Biochemist: The target is a putative pterin-4-alpha-carbinolamine dehydratase from bacteria, possibly just one domain of the protein, and the binder is a nanobody.

Target sequence: MSNTPEGWQQRDNALHREFDFADFSAAFAFMTRVAMLAERHGHHPDWSNSWNRVRISLCSHDAGGVVTQRDIDLAHDISALLDAAS

Starting nanobody: QVQLVESGGGLVQAGGSLRLSCAASGRTSSIYAMGWFRQAPGKEREIVGAILWRSGSTYYADSVRGRVTISRDYAQNTVYLQMNSLKPEDTAVYYCAALLEYYDSSGSSVKFIGYWGQGTQVTVSS

This is the structural model for those sequences.
């Protein structure tokens, strides 16, 4: 709990969050911005998308499949995209 | 691994029409979706619309409601933005964007990589 970013759930050695948007155009815009964040961090999420829904999971596969500070930092920046958009 | 080249921008009179094109080259087999954004002077970049690449299903932002159509040429890896009834407030730099989808070696985990074009200026005169 102490290192879990607000809005994310830590389970099975990963940080998880699901995002719902009005339609695919909004989901596409979000996914594009997250992809750019991932490039800047050098750290890429595991993803799924179904129409307006985006699921993101973060863990550090190169550290043995656990959550590290890199996952936490990226989770915070992803969440900040939602705050700026409102 | 993918390059996006926009074309078709320019100066057009209010009420006119313009068709933008964006050709993708490189490793285009991984394209999941493509779309268009725009950025007016002094404003944040906003979504115009997107197309799911395999199905061709299109989705549009409310701000362009009824005035734009996105289509694609699947074989040429090109997405189009047809804009009609243009207004001065449509003046912006228009950006093509693509999301590419990659699976890990097991096929159970998906990564997305995003690409932007350099943008093409559209100016609508009154």
């Amino acid at each position: 709990m102490s290192n879990t970013p607000e809005g994310w759930q830590q389970r099975d050695n990963a940080l998880h969050r699901e995002f719902d948007f009005a339609d695919f155009s909004a989901a596409f815009a979000f996914m594009t911005r997250v992809a750019m964040l991932a490039e800047r961090h050098g750290h890429h999420p595991d993803w799924s998308n179904s129409w307006n829904r985006v699921r993101i999971s973060l863990c550090s596969h190169d550290a043995g499949g656990v959550v590290t500070q890199r996952d936490i930092d990226l989770a915070h920046d992803i969440s900040a995209l939602l705050d700026a958009a409102s | 691994q993918v390059q996006l080249v926009e074309s078709g921008g320019g100066l057009v009179q209010a009420g006119g029409s313009l068709r933008l094109s964006c050709a993708a080259s490189g490793r285009t087999s991984s394209i999941y979706a493509m779309g268009w954004f725009r950025q007016a002077p002094g404003k944040e970049r906003e979504i115009v619309g997107a197309i799911l690449w395999r199905s061709g299903s299109t989705y549009y932002a409310d701000s362009v409601r009824g005035r734009v159509t996105i289509s694609r040429d699947y074989a040429q890896n090109t997405v189009y933005l047809q804009m009609n009834s243009l207004k001065p407030e449509d003046t912006a730099v228009y950006y093509c964007a693509a999301l590419l989808e990659y699976y890990d070696s097991s096929g159970s985990s998906v990564k997305f990589i995003g690409y932007w074009g350099q943008g093409t200026q559209v100016t609508v005169s009154s």

What does the site look like?

Structural biologist: It is a largely hydrophobic helical face, including the target's Phe24, Phe28, Met31, Thr32 and Met36, bordered by strand residues Asp46, Trp47 and Asn49 and by nearby loops. The nanobody covers it with all three CDRs and part of its framework. Numbering runs sequentially along each chain and follows no antibody scheme. All the structures and binding effects here are computed, not measured.

Biochemist: The first trial is F112W, in CDR3. How does it compare with the starting design?

Structural biologist: Predicted affinity is about the same. The binder's Phe112 rests against the target's Met31 and Trp47. Tryptophan keeps those contacts and extends to Ser48 and Asn49, but the binder's Lys111 loses its hydrogen bond to the backbone of the target's Pro45. Gain and loss may cancel, and the starting design remains the running best.

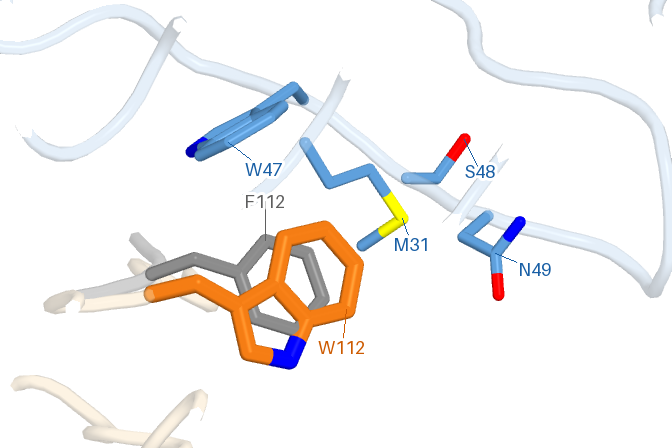
F112W with the target's Met31, Trp47, Ser48 and Asn49; in the close-ups the old side chain is gray, the new one orange and the target's residues blue. Each close-up shows one of several predicted models, with close polar atoms joined by dashes; a bond that most other predictions lack is treated as absent in the text.

Biochemist: What about Y59A, in CDR2?

Structural biologist: Predicted affinity is higher, so this becomes the running best. Tyrosine lies against the target's Phe24 and Ser25, and alanine, though much smaller, touches those plus Asp23 and Trp51. The binder's Ser57 also reaches Trp51, while its Tyr32 gives up contact with Phe24. Removing the bulky ring probably lets CDR2 settle closer to the target.

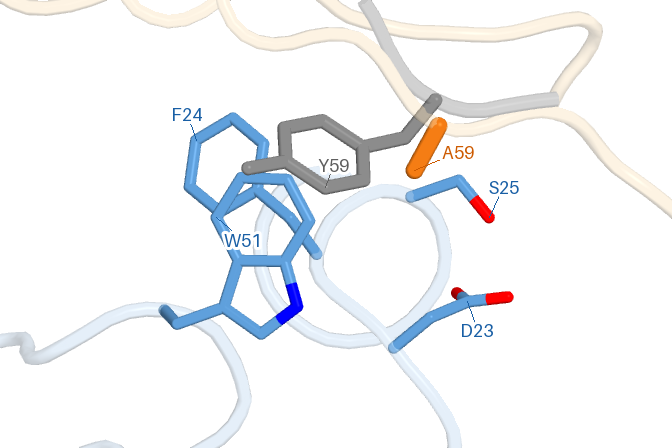
Y59A with the target's Asp23, Phe24, Ser25 and Trp51.

Biochemist: With Ala59 in place, what does L99N do in CDR3?

Structural biologist: Predicted affinity is far lower. The binder's Leu99 sits on the target's Phe28, Met31 and Thr32, in the middle of the helical face, and with asparagine there is no reliable model of the complex. An amide is close to leucine in size, but burying it here would probably cost its bonds to water with little in return.

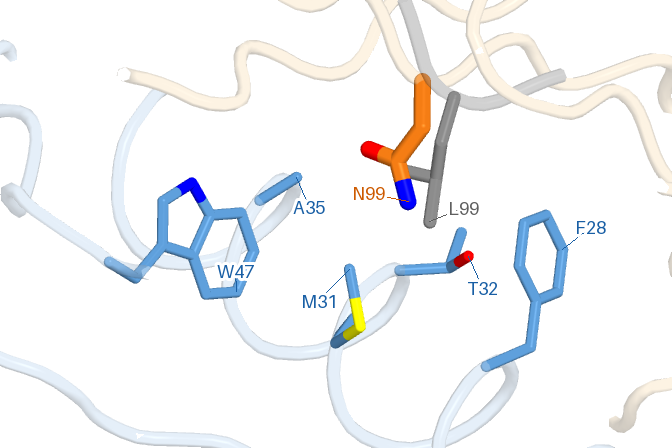
L99N with the target's Phe28, Met31, Thr32, Ala35 and Trp47.

Biochemist: And A33I, in CDR1?

Structural biologist: That gives a much lower predicted affinity. Isoleucine touches the target's Phe24 and Phe28, just as alanine does, but the binder's Ala59 loses Asp23 and Trp51, and its Ala97 loses Phe28. The branched side chain seems to act as a wedge, holding neighbouring residues away from the target. Alanine stays.

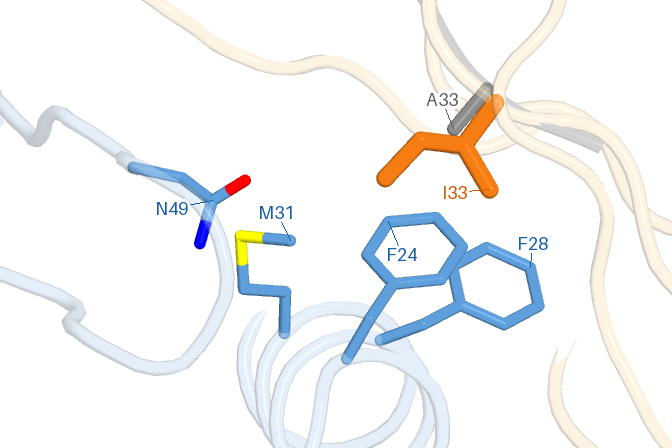
A33I with the target's Phe24, Phe28, Met31 and Asn49.

Biochemist: Next door in CDR1, how does Y32W fare?

Structural biologist: Predicted affinity is lower, so the change is dropped. The binder's Tyr32 leans on the target's Asn49 and hydrogen-bonds to it. Tryptophan still touches Asn49 and adds Phe24 and Met31, but the hydrogen bond disappears, as does the contact between the binder's Ala59 and the target's Asp23. Extra hydrophobic surface apparently does not repay those losses.

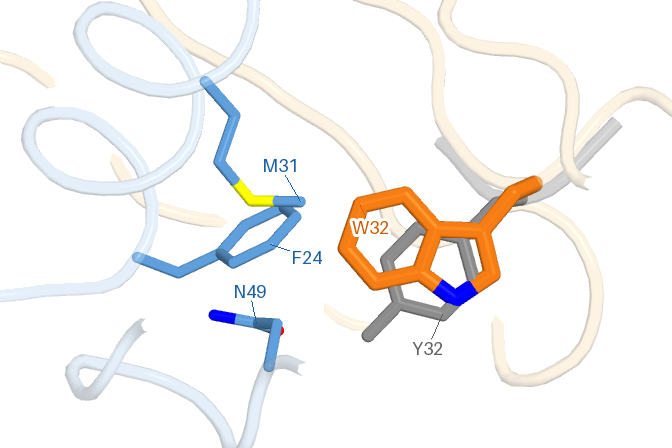
Y32W with the target's Phe24, Met31 and Asn49.

Biochemist: What happens with Y32N at the same position?

Structural biologist: Here predicted affinity is far lower than for the running best. No dependable pose emerges, so the new contacts are unknown. Asparagine can form hydrogen bonds, but it is shorter and has no ring. Taken with the tryptophan result, this suggests that tyrosine suits the target's Asn49 by combining a flat surface with a polar tip at the proper reach.

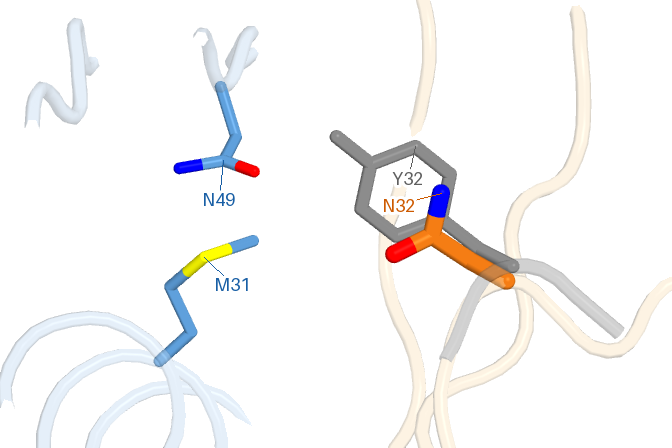
Y32N with the target's Met31 and Asn49.

Biochemist: Back in CDR2, what comes of S57I?

Structural biologist: Predicted affinity is essentially unchanged. Serine and isoleucine both touch the target's Trp51, and nothing else shifts. A greasier side chain might seem a natural partner for an indole ring, but this position may be too peripheral to profit. The running best keeps serine.

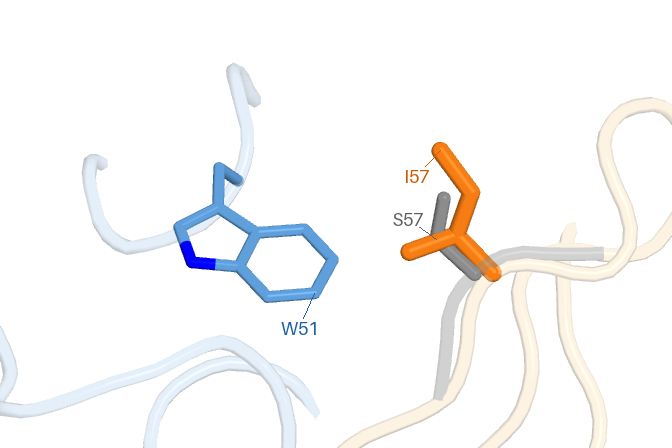
S57I with the target's Trp51.

Biochemist: How about L52F, also in CDR2?

Structural biologist: It leaves predicted affinity about where it was. The binder's Leu52 contacts the target's Phe24 and Trp51, and phenylalanine does likewise, although the binder's Ala59 slips off Trp51. The rigid ring may fit its aromatic neighbours at some cost to the rest of the loop. It is not carried forward.

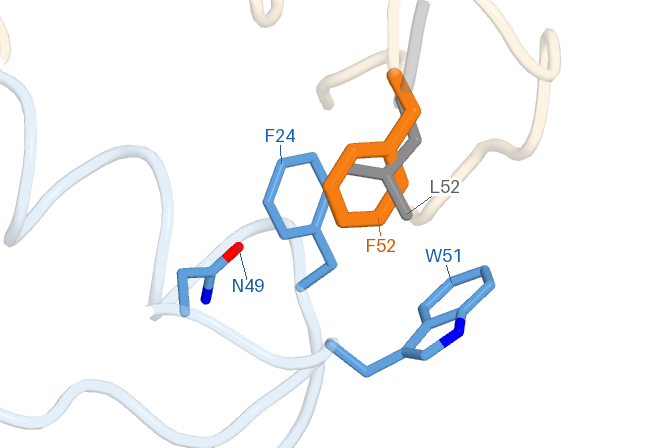
L52F with the target's Phe24, Asn49 and Trp51.

Biochemist: And L52M?

Structural biologist: With methionine, predicted affinity is higher, and Y59A+L52M becomes the running best. Its partners are still the target's Phe24 and Trp51, so the contacts alone do not explain the gain. Possibly an unbranched, flexible chain with a polarizable sulfur fits against those rings better than leucine or phenylalanine can.

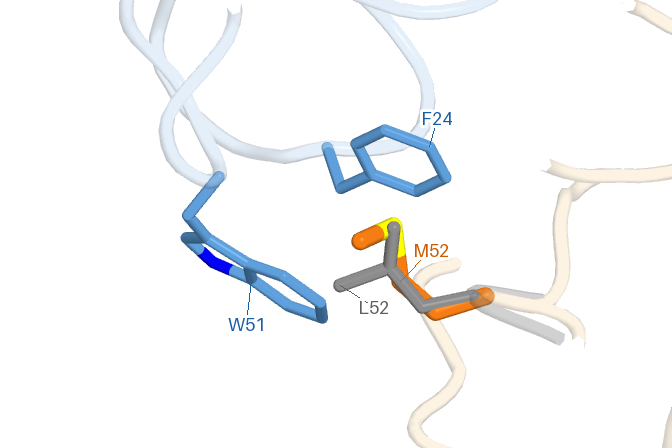
L52M with the target's Phe24 and Trp51.

Biochemist: Moving to the far end of CDR3, what does G114P do?

Structural biologist: Predicted affinity is higher, and proline joins the running best. Glycine only grazes the target's Ala35, whereas proline nestles against Ala35, Met36 and Glu39, and the binder's Ile113 now reaches Glu39 too. The binder's Lys111 moves against the target's His44, giving up its hydrogen bond to the Pro45 backbone and its salt bridge with Asp46. Added packing on the helix, perhaps helped by a stiffer loop, seems to outweigh those polar links.

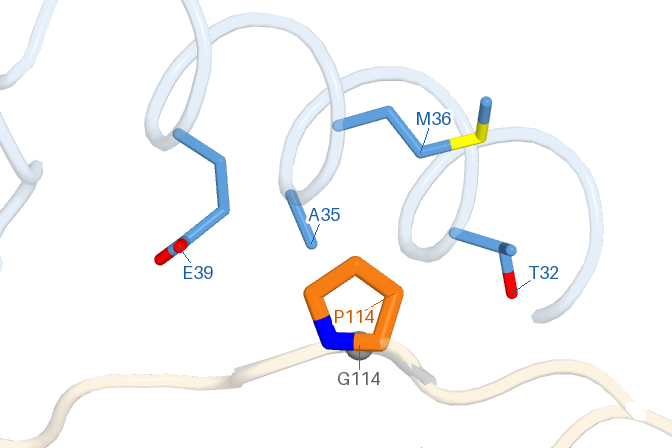
G114P with the target's Thr32, Ala35, Met36 and Glu39.

Biochemist: On that background, what is the effect of K111Y in CDR3?

Structural biologist: There is no real difference in predicted affinity. Tyrosine lies against the target's His44, as lysine now does. Trading a positive charge for a ring matters little, which suggests that this contact is not very selective. Lysine is retained.

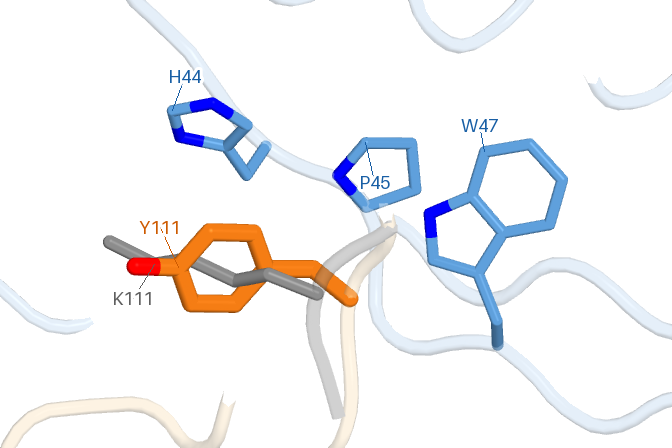
K111Y with the target's His44, Pro45 and Trp47.

Biochemist: What about P114R?

Structural biologist: Predicted affinity is much lower, so proline stays. Arginine touches the target's Thr32 and Met36 but loses Ala35 and Glu39, and it forms no salt bridge with that glutamate. The binder's Ile113 also leaves Glu39, its Trp116 leaves Thr32, and its Arg45 loses a backbone hydrogen bond to the target's Arg33. A new hydrogen bond from the binder's Tyr32 to the target's Asn49 backbone does not compensate. The long, charged chain probably unseats this side of the interface.

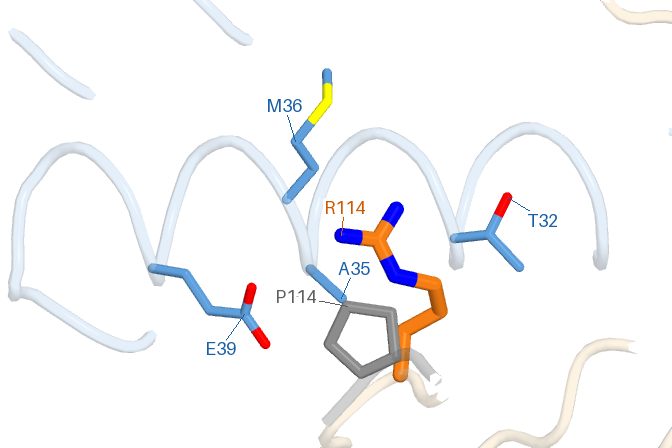
P114R with the target's Thr32, Ala35, Met36 and Glu39.

Biochemist: How does L99Y turn out?

Structural biologist: It has a far lower predicted affinity than the running best. Leucine's contacts with the target's Phe28, Met31 and Thr32 give way to a complex that cannot be modelled with confidence. Tyrosine is probably too bulky and brings a hydroxyl into a nonpolar spot. Since asparagine also fares badly, the position seems to need both moderate size and hydrophobicity.

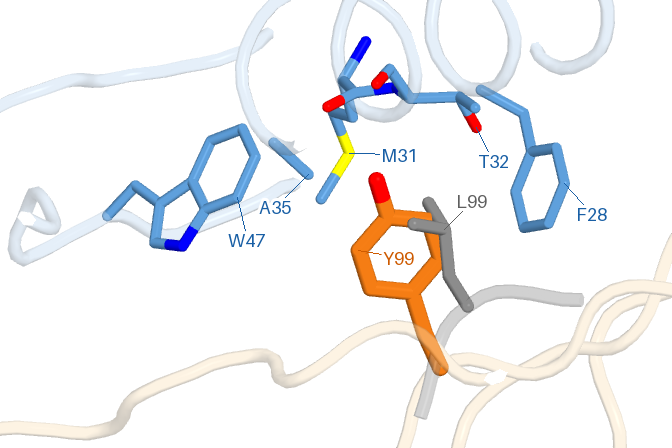
L99Y with the target's Phe28, Met31, Thr32, Ala35 and Trp47.

Biochemist: What does S109N bring to CDR3?

Structural biologist: Predicted affinity holds level. In the running best, the binder's Ser109 touches the target's Asp46, and asparagine does the same without gaining a hydrogen bond. Either small polar residue seems acceptable beside that carboxylate, and serine remains.

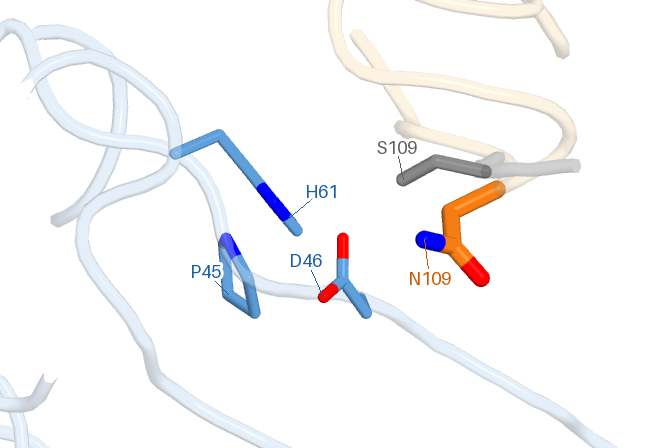
S109N with the target's Pro45, Asp46 and His61.

Biochemist: And Y32N, now that the binder has Met52 and Pro114?

Structural biologist: Again predicted affinity is far lower, and the change is discarded. Tyr32 still supplies its packing and hydrogen bond to the target's Asn49 in the running best, while the asparagine variant yields no trustworthy pose. The gains elsewhere do not appear to make tyrosine dispensable.

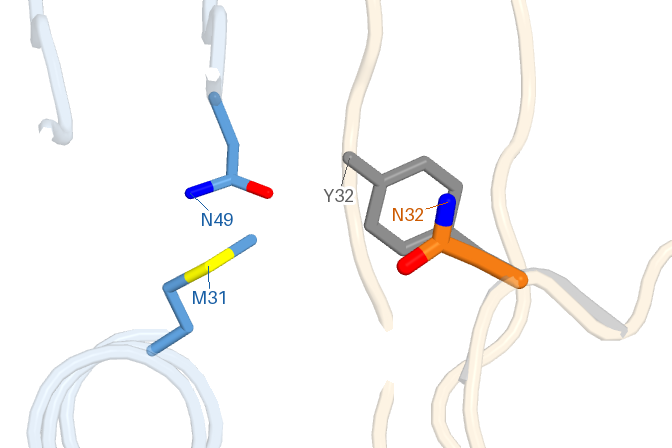
Y32N, laid onto the earlier design's pose, with the target's Met31 and Asn49.

Biochemist: What happens with G35L, in CDR1?

Structural biologist: The result is a much lower predicted affinity. The binder's Gly35 makes only glancing contact with the target's Phe28, and with leucine the binding arrangement is too uncertain to interpret. That light contact need not mean spare room: the absence of a side chain may be what leaves space for the ring of Phe28. Glycine is kept.

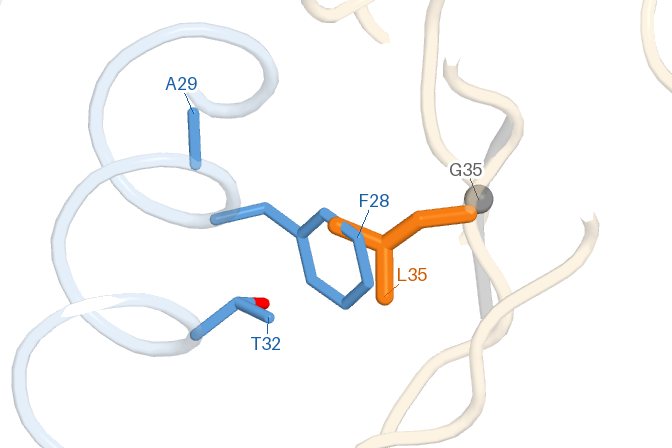
G35L, laid onto the earlier design's pose, with the target's Phe28, Ala29 and Thr32.

Biochemist: How does V110R do, in CDR3?

Structural biologist: Predicted affinity hardly moves. In the running best, valine just brushes the target's Pro45, Asp46 and Trp47. With arginine, this position regains the starting design's backbone-to-backbone hydrogen bond with Trp47, and the binder's Lys111 recovers its salt bridge with Asp46. Such bonds may gain little on an edge where water competes for them. Valine stays.

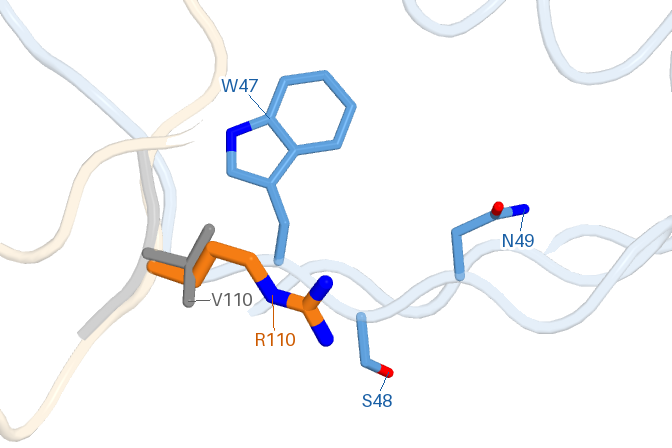
V110R with the target's Trp47, Ser48 and Asn49.

Biochemist: And V110M?

Structural biologist: That too matches the running best in predicted affinity, and is not kept. Methionine makes the same backbone bond with the target's Trp47. The binder's Lys111 leaves His44 and restores its links to the target's Pro45 backbone and Asp46. With valine, arginine and methionine all comparable, the side chain here seems to matter little.

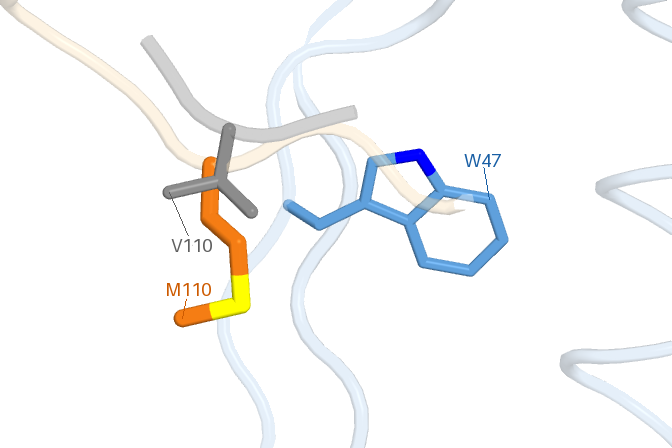
V110M with the target's Trp47.

Biochemist: Which design comes out best overall?

Structural biologist: It is Y59A+L52M+G114P, with a far higher predicted affinity than the start and a confidently modelled interface. That model also shows a salt bridge from the binder's framework Arg65 to the target's Asp23.

Final nanobody: QVQLVESGGGLVQAGGSLRLSCAASGRTSSIYAMGWFRQAPGKEREIVGAIMWRSGSTAYADSVRGRVTISRDYAQNTVYLQMNSLKPEDTAVYYCAALLEYYDSSGSSVKFIPYWGQGTQVTVSS

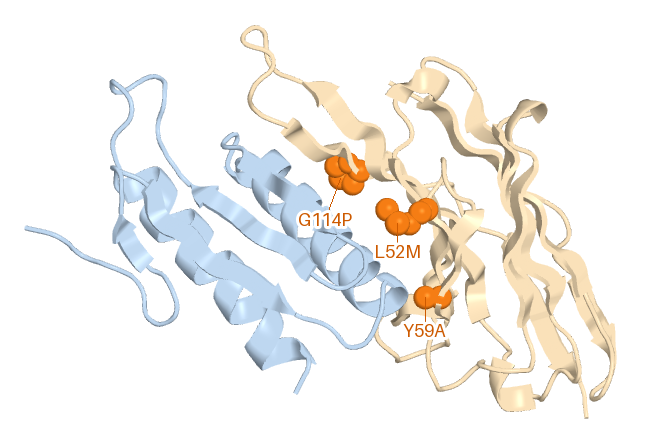
The whole final complex, with the target pale blue, the binder pale orange and the side chains that differ from the start as orange spheres.

Biochemist: So what does this target want from a binder?

Structural biologist: The predictions favor a close, mostly hydrophobic fit around the target's Phe24, Phe28, Met31 and Thr32. On the binder, that means a medium-sized aliphatic residue at Leu99, very little bulk at Ala33 and Gly35, and Tyr32 to hydrogen-bond with the target's Asn49. Near the target's Phe24 and Trp51, they favor a flexible Met52 and a small Ala59, and against its Ala35, Met36 and Glu39, a compact Pro114. The binder's framework Phe37, Ile47 and Trp116 also cover the helix in the model, though no trial changes them.

Binder positions 57 and 109 to 112 tolerate the replacements tried without benefiting, and restoring polar bonds along the target's strand brings no predicted gain. The things to avoid are extra bulk at 33 or 35, a polar or oversized residue at 99, losing tyrosine at 32, and a long, charged side chain at 114.